# Shaping a nanobody against a ribosome hibernation promoting factor

The target is the ribosome hibernation promoting factor from Candidatus Kryptonia: MAVRITGHHVEMTEQIKNYIEKEVTRLDKFFNGIIDVEVILRQDTKHNHLKEVGIMVKVYEHKLTAKATDQDILKAFDKSLTKVEKQLIKFKDKLKSHR

The binder is a 124-residue nanobody that starts as: QVQLVESGGGLVQAGGSLRLSCAASGRTSDTSIMGWFRQAPGKEREFVAAIDLIFEITYYADSVKGRFTISRDNAKNTVYLQMNSLKPEDTAVYYCAADEPFLYSTSSSDWDYWGQGTQVTVSS

Modelled complex:
């Protein structure tokens, strides 16, 4: 699993980077077939107080994307990651149903 | 919660071009993907194209690959479908669709938000 983290108009502290890397790496323990994860952190250009976090997960031949916003960048990340986890669970269940 | 309004449909001769627009309004902060489906009379609604609103990853049905281009306006929650080299088989009602974080799907039942549709008619 390869992990890329990109910031746009957002301060990327080592604490933020390490937190995100740790949380994303845990996905690999629960979901087989994750190839790549990309995380983009952005300042919302229309709402100066909001941060936006987008997460893309490549799993097998599929791509899953999620985004969330919050005033706190780590809360925005946590919300986006929760959406990704829910969709990975649905994806895993659909694979079992088609057998 | 999210409202989608299509525009740009019409009548065009085979080989011609049209550009469809879809404007999203309302609570759009959680919308991560927008796309287009189409439905010809007596047929199932079928996937045409989609674009991820964060990473700008594009997806196309095989039947439109190379002829249609999906894009977005970076300043707005608006997506476009540029349809070139149109064929009579492209005649359908075109629907804009949007979804929250969801595994990308070509199944219309997996998408939550829909516009009312715009007619595209390609004459031979």
């Amino acid at each position: 699993m390869a992990v890329r983290i990109t910031g746009h108009h957002v301060e990327m502290t080592e604490q933020i980077k390490n937190y995100i890397e740790k949380e994303v790496t845990r996905l690999d323990k629960f979901f087989n077939g994750i190839i790549d994860v990309e995380v983009i952190l952005r300042q919302d250009t229309k709402h100066n107080h909001l941060k936006e976090v987008g997460i893309m997960v490549k799993v097998y031949e599929h791509k899953l994307t999620a985004k969330a916003t919050d005033q706190d960048i780590l809360k925005a990340f946590d919300k986006s990651l929760t959406k990704v986890e829910k969709q990975l669970i649905k994806f895993k269940d659909k694979l079992k149903s088609h057998r | 919660q999210v409202q989608l309004v299509e525009s740009g449909g019409g009548l065009v001769q085979a080989g011609g071009s049209l550009r469809l627009s879809c404007a999203a309004s309302g609570r759009t902060s959680d919308t991560s993907i927008m796309g287009w489906f189409r439905q010809a009379p007596g047929k199932e609604r079928e996937f045409v194209a989609a674009i991820d609103l964060i990473f700008e990853i594009t997806y196309y049905a095989d039947s439109v690959k190379g002829r249609f281009t999906i894009s977005r306006d970076n300043a707005k929650n608006t997506v476009y479908l540029q349809m070139n080299s149109l064929k009579p088989e492209d005649t359908a009602v075109y629907y804009c669709a949007a979804d929250e974080p969801f595994l990308y799907s070509t199944s219309s039942s997996d998408w939550d938000y829909w516009g009312q549709g715009t007619q595209v008619t390609v004459s031979s």

The site combines a β-sheet with a neighboring helix. The target's strands include E38, I40 and R42, the run from E52 to M56, and the run from H62 to T69. Its helix presents K83, Q87, K90, F91 and K94.

All structures and shifts in binding here come from computation, with nothing measured. Residues are numbered sequentially along each chain, without an antibody numbering scheme. Each mutant is made from, and compared with, the best design so far, called the incumbent. The changes fall in the nanobody's binding loops, CDR1, CDR2 and CDR3.

## CDR2 and the face of the sheet

The first change is I54M, in CDR2. The starting design has no reliable placement on the target, so the isoleucine's contacts are unknown. The mutant ranks higher and becomes the incumbent. Its methionine lies against target I40, R42, E52, V53, G54 and K67. A flexible, unbranched side chain probably settles across these strands more easily than a branched one.

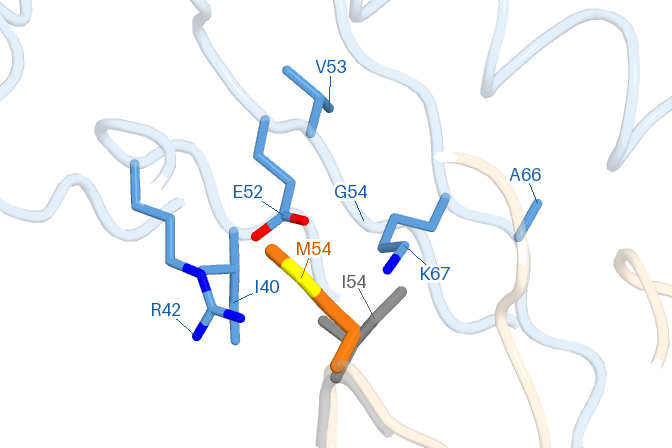
I54M beside target I40, R42, E52 and K67, with the old side chain in gray, the new one in orange and target residues in blue. Here and below, any dashes link polar atoms that lie close in one sampled model; the description keeps to bonds found in a majority of the models.

Next door, F55W enlarges a phenylalanine that covers target E38, I40, G54, I55, M56 and T65. The change is expected to hurt, and F55 stays. Tryptophan keeps those neighbors and adds a hydrogen bond to E38, while binder D30 gains contact with target K83. The contacts alone do not explain the drop.

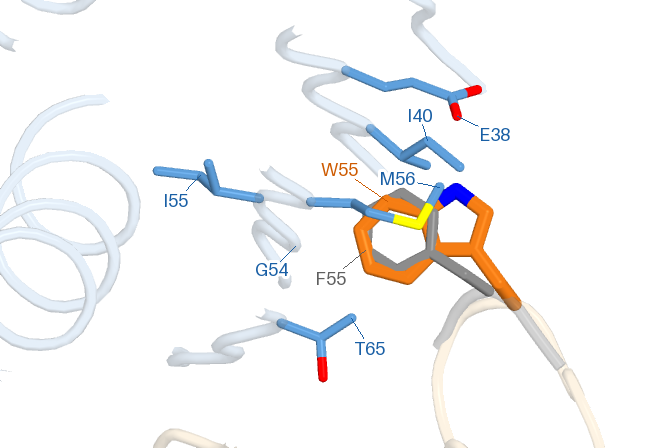
F55W among target E38, I40, G54, I55, M56 and T65.

## The loops around the H62–T69 strand

In CDR3, P101G, F102L and L103F arrive together. Binder P101 rests against target K83 and Q87, with a backbone hydrogen bond to the latter; F102 grazes target Q87, and L103 meets target L64. The result is a poorer predicted binder and is set aside. It can no longer be placed with confidence. Trading rigid proline for glycine may loosen the loop, though any of the changes could be responsible.

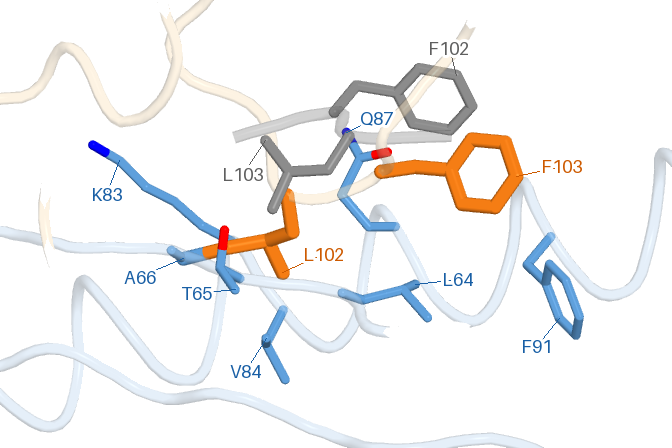
F102L and L103F near target L64, T65, Q87 and F91.

S32A removes a hydroxyl from a CDR1 serine that only brushes target T65 and K67. This is predicted to be advantageous and is carried forward. Alanine sits against target T65 and A66, while binder F55 loses touch with T65. A small nonpolar group may suit this close approach better than a hydroxyl, which is costly to strip of water.

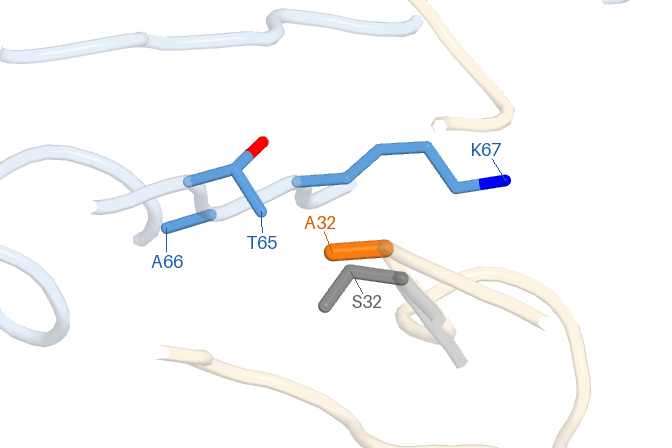
S32A next to target T65, A66 and K67.

Another mutant combines F55W, P101S and L103R. In the incumbent, F55 covers the sheet around target G54, P101 touches target A66, K83 and Q87, and L103 lies against target L64 and F91. The combination ranks far lower and is dropped. No dependable model of the complex emerges. Tryptophan is a suspect, given its earlier showing, but the three effects cannot be separated here.

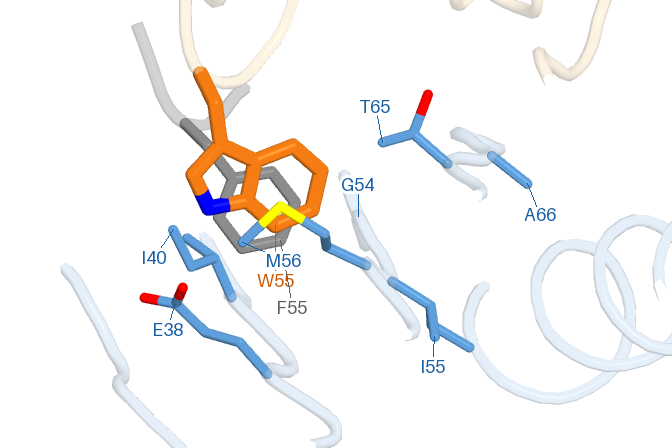
The F55W change of the combined mutant, with target E38, I40, G54 and M56.

L53Y puts an aromatic ring on a CDR2 residue whose backbone hydrogen-bonds to target R42. It is predicted to be very damaging, so leucine remains. Tyrosine leans on target K67, and the R42 bond disappears. Binder T31, A32 and M54 also lose their respective contacts with target K67, T65 and V53. The ring seems to displace both CDR1 and CDR2, at a cost that a new salt bridge from binder D110 to target K94 does not repay.

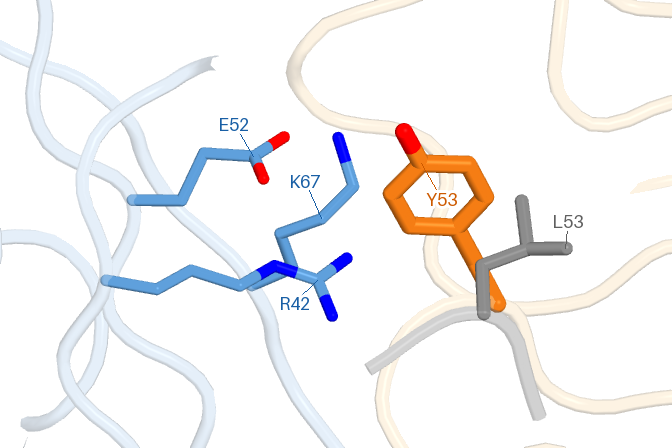
L53Y alongside target R42, E52 and K67.

F55W is tried alone again, now with A32 in the binder, replacing the ring that contacts target E38, I40, G54, I55 and M56. This time it ranks far lower, and the incumbent stands. Tryptophan again bonds to E38 and reaches target T65, and binder D110 pairs with target K94. However, binder M54 slips off target V53, and P101 off target K83. The larger ring may fit only by unsettling the rest of the interface.

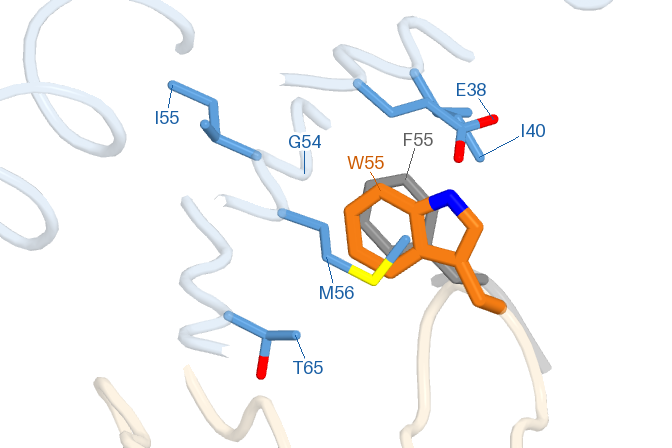
F55W with target E38, I40, M56 and T65 around it.

P101S, Y104S and S105N rework CDR3. Beforehand, P101 touches target A66, K83 and Q87, Y104 lies against target K63 and pairs with its backbone, and S105 has no lasting partner. This mutant is a better predicted binder, and all three changes are kept. S101 hydrogen-bonds to target Q87, S104 keeps the backbone pairing while adding bonds to target H62 and the K63 backbone, and N105 meets H62.

Elsewhere, binder E100 pairs with the backbone of target K67 as binder T31 lets go of that residue. Binder D30 bonds to target T69, and binder R72 is no longer close to the like charge of target R42. CDR3 plausibly lies along the strand more comfortably, but no single change can claim the credit.

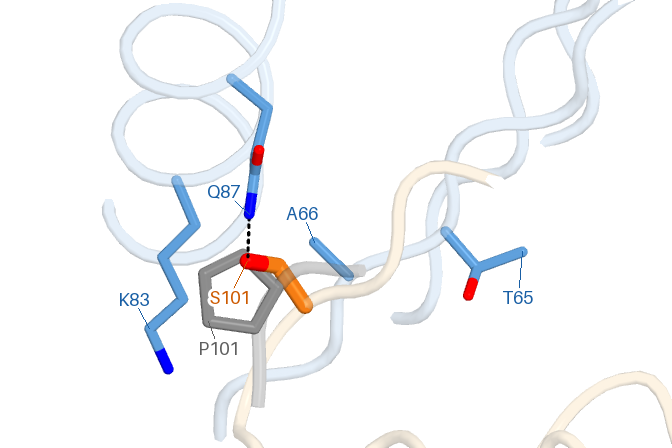
P101S near target T65, A66, K83 and Q87.

## CDR1 beside K67 and T69

S29Q lengthens a residue that touches target T69 and bonds through its backbone to target K67. The ranking is essentially unchanged, and serine stays. Glutamine makes the same contacts, although binder D30 loses its salt bridge to target K83. A bond made by the backbone presumably leaves some freedom in the side chain.

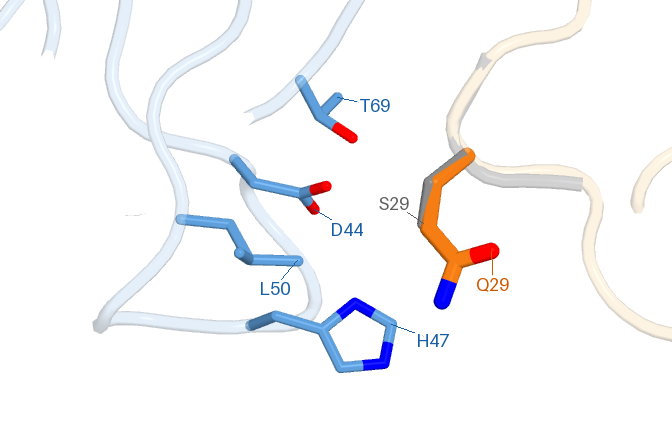
S29Q with target D44, H47, L50 and T69.

T31I replaces a threonine in glancing contact with target K67. It is predicted to be tolerated, with no clear gain, and is not adopted. Isoleucine stays just as peripheral, so its extra nonpolar surface probably has nothing to cover.

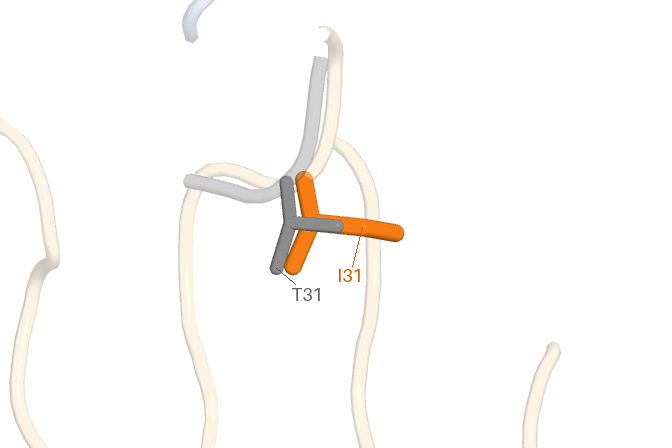
T31I, with no target residue near enough to be drawn.

S29A, A32F and L103G alter two loops at once. Binder S29 contacts target K67 and T69, A32 fits against target A66 and K67, and L103 touches target L64 and F91. A much poorer predicted binder results, and it is discarded. A29 has no stable contact, F32 and G103 merely skim the target, and binder D30 loses its bonds to target T69 and K83, although CDR2 picks up some contacts. Phenylalanine may push CDR1 away while glycine leaves a nonpolar patch uncovered.

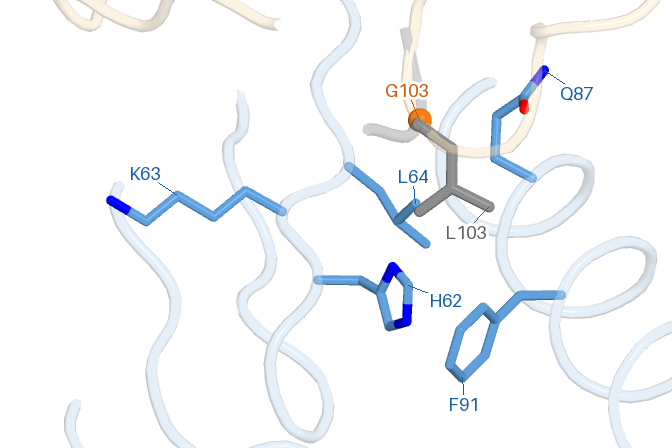
L103G beside target K63, L64, Q87 and F91.

## CDR3 between strand and helix

L103R, previously part of a combination, now comes alone, putting a charge in place of the leucine at target L64 and F91. It is expected to help and joins the incumbent. Arginine retains both contacts, extends along target K90 and hydrogen-bonds to target Q87. Binder I57, S101 and N105 gain contacts with target K63, K83 and F91, respectively.

Arginine's long hydrocarbon stem can probably do leucine's job while reaching farther, enough to offset the nearby positive charges of target K90 and K94. Like P101S, it shows that a change from a low-ranking combination can reappear in a higher-ranking design.

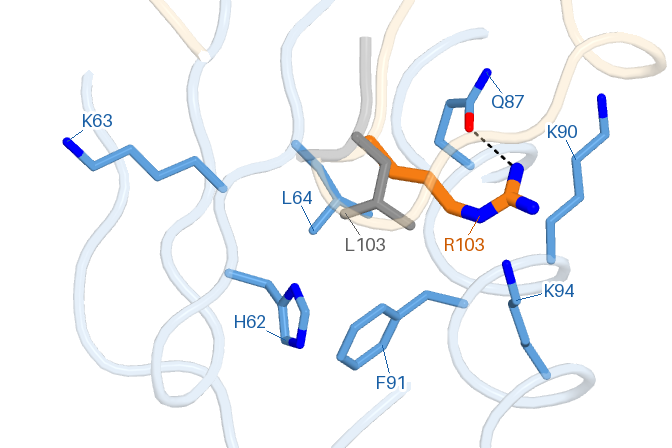
L103R among target L64, Q87, K90, F91 and K94.

The next mutant joins two reversions, A32S and R103L, with F102W. Binder A32 touches target A66 and K67, F102 pairs with the backbone of target T65, and R103 spans target L64, Q87, K90 and F91. It ranks lower and is not kept. S32 and W102 preserve their predecessors' contacts, while leucine touches target H62, L64 and F91 but gives up Q87 and K90. Undoing two favorable changes could account for the decline, leaving the effect of F102W unknown.

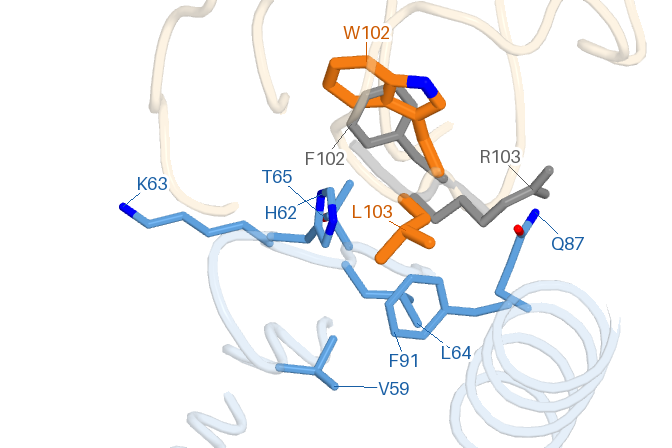
R103L and F102W near target H62, L64, T65 and F91.

S101A takes the hydroxyl from a serine that contacts target A66, K83 and Q87 and hydrogen-bonds to the last. The mutant ranks about level with the incumbent, which is retained. Alanine still touches A66 and Q87, but neither it nor binder R103 hydrogen-bonds to Q87. Those bonds therefore seem dispensable, and a small side chain may be enough here.

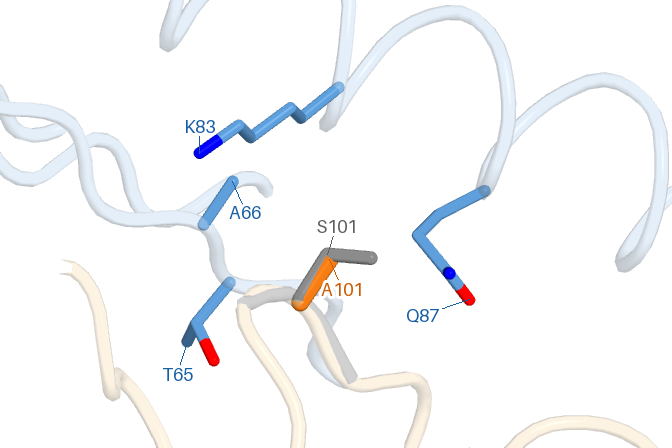
S101A next to target A66, K83 and Q87.

## The aromatic residues of CDR2

F55T puts a small polar residue in place of the ring lying over target E38, I40, G54, I55 and M56. It is expected to hurt badly, and phenylalanine stays. The nanobody's position on the target becomes uncertain. Target G54 has no side chain and probably leaves a shallow hollow, which phenylalanine fills, threonine cannot cover and tryptophan crowds.

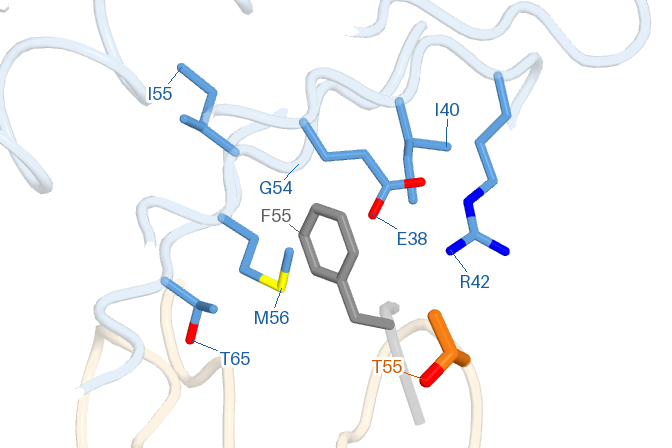
F55T with target E38, I40, G54, I55 and M56.

Y59D swaps a tyrosine resting against target K63 for a negative charge. The mutant ranks far lower and is rejected. Aspartate finds no steady partner, and binder S104 loses its bond to target H62 while N105 leaves target F91. Opposite charges are no guarantee of a salt bridge: the tyrosine ring probably lies along the lysine's hydrocarbon stem, which short aspartate cannot do.

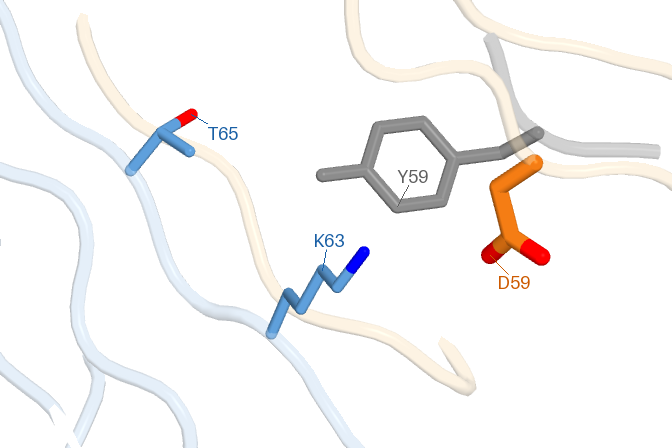
Y59D beside target K63 and T65.

Y59R gives the same tyrosine, still against target K63, a long and positive replacement. This too is predicted to be strongly damaging, and Y59 remains. Arginine bonds to the K63 backbone but loses the ring's packing. Despite new contacts elsewhere, binder E100 loses its backbone pairing with target K67, and R103 comes off target L64. With both charges faring poorly, the ring itself appears to matter.

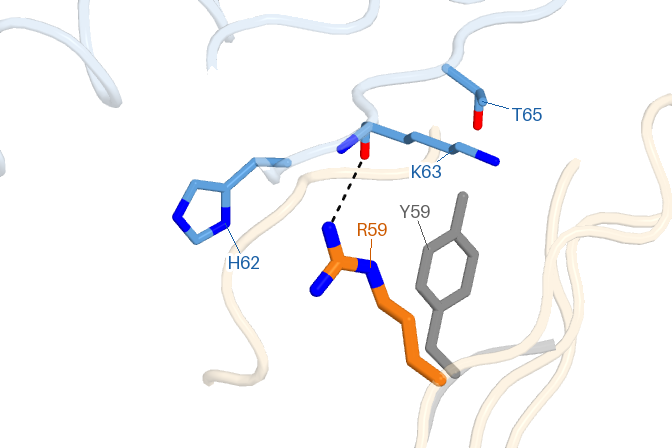
Y59R near target H62, K63 and T65.

## The whole interface

The best design carries S32A, I54M, P101S, L103R, Y104S and S105N. It ranks far higher than the start, and its interface is predicted with confidence.

Its sequence is: QVQLVESGGGLVQAGGSLRLSCAASGRTSDTAIMGWFRQAPGKEREFVAAIDLMFEITYYADSVKGRFTISRDNAKNTVYLQMNSLKPEDTAVYYCAADESFRSNTSSSDWDYWGQGTQVTVSS

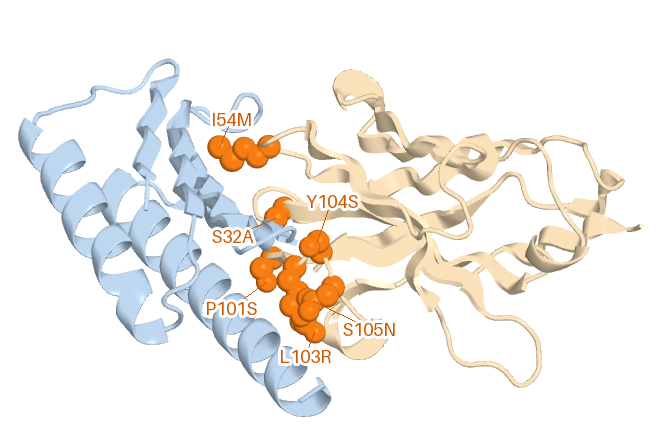
The final complex, with the target in pale blue, the binder in pale orange and side chains that differ from the start as orange spheres.

On the face of the target's sheet, the predictions favor well-sized nonpolar and aromatic side chains from CDR2. That means flexible methionine at binder position 54, phenylalanine at 55 over target G54, and tyrosine at 59 against target K63, with leucine retained at 53.

Along the target's H62–T69 strand, they favor backbone pairing, with binder E100, F102 and S104 meeting target K67, T65 and K63. Small residues go with this close fit: alanine at binder position 32, serine or alanine at 101, and serine at 104, though S104 and N105 were only tested within a group. Toward the helix, binder position 103 does best with a long side chain that covers target L64 and F91, arginine ranking above leucine. In the final model, binder D30 and E100 form salt bridges with target K83, and D110 with target K90, but none of these was varied.

Binder positions 29 and 31 appear to allow some variety. The predictions argue against a larger ring or a small polar residue at 55, tyrosine at 53 and either charge at 59. Less directly, they also disfavor bulk at 32 and glycine at 101 or 103. Overall, they reward a close fit to sheet and strand more consistently than an extra side-chain hydrogen bond or salt bridge.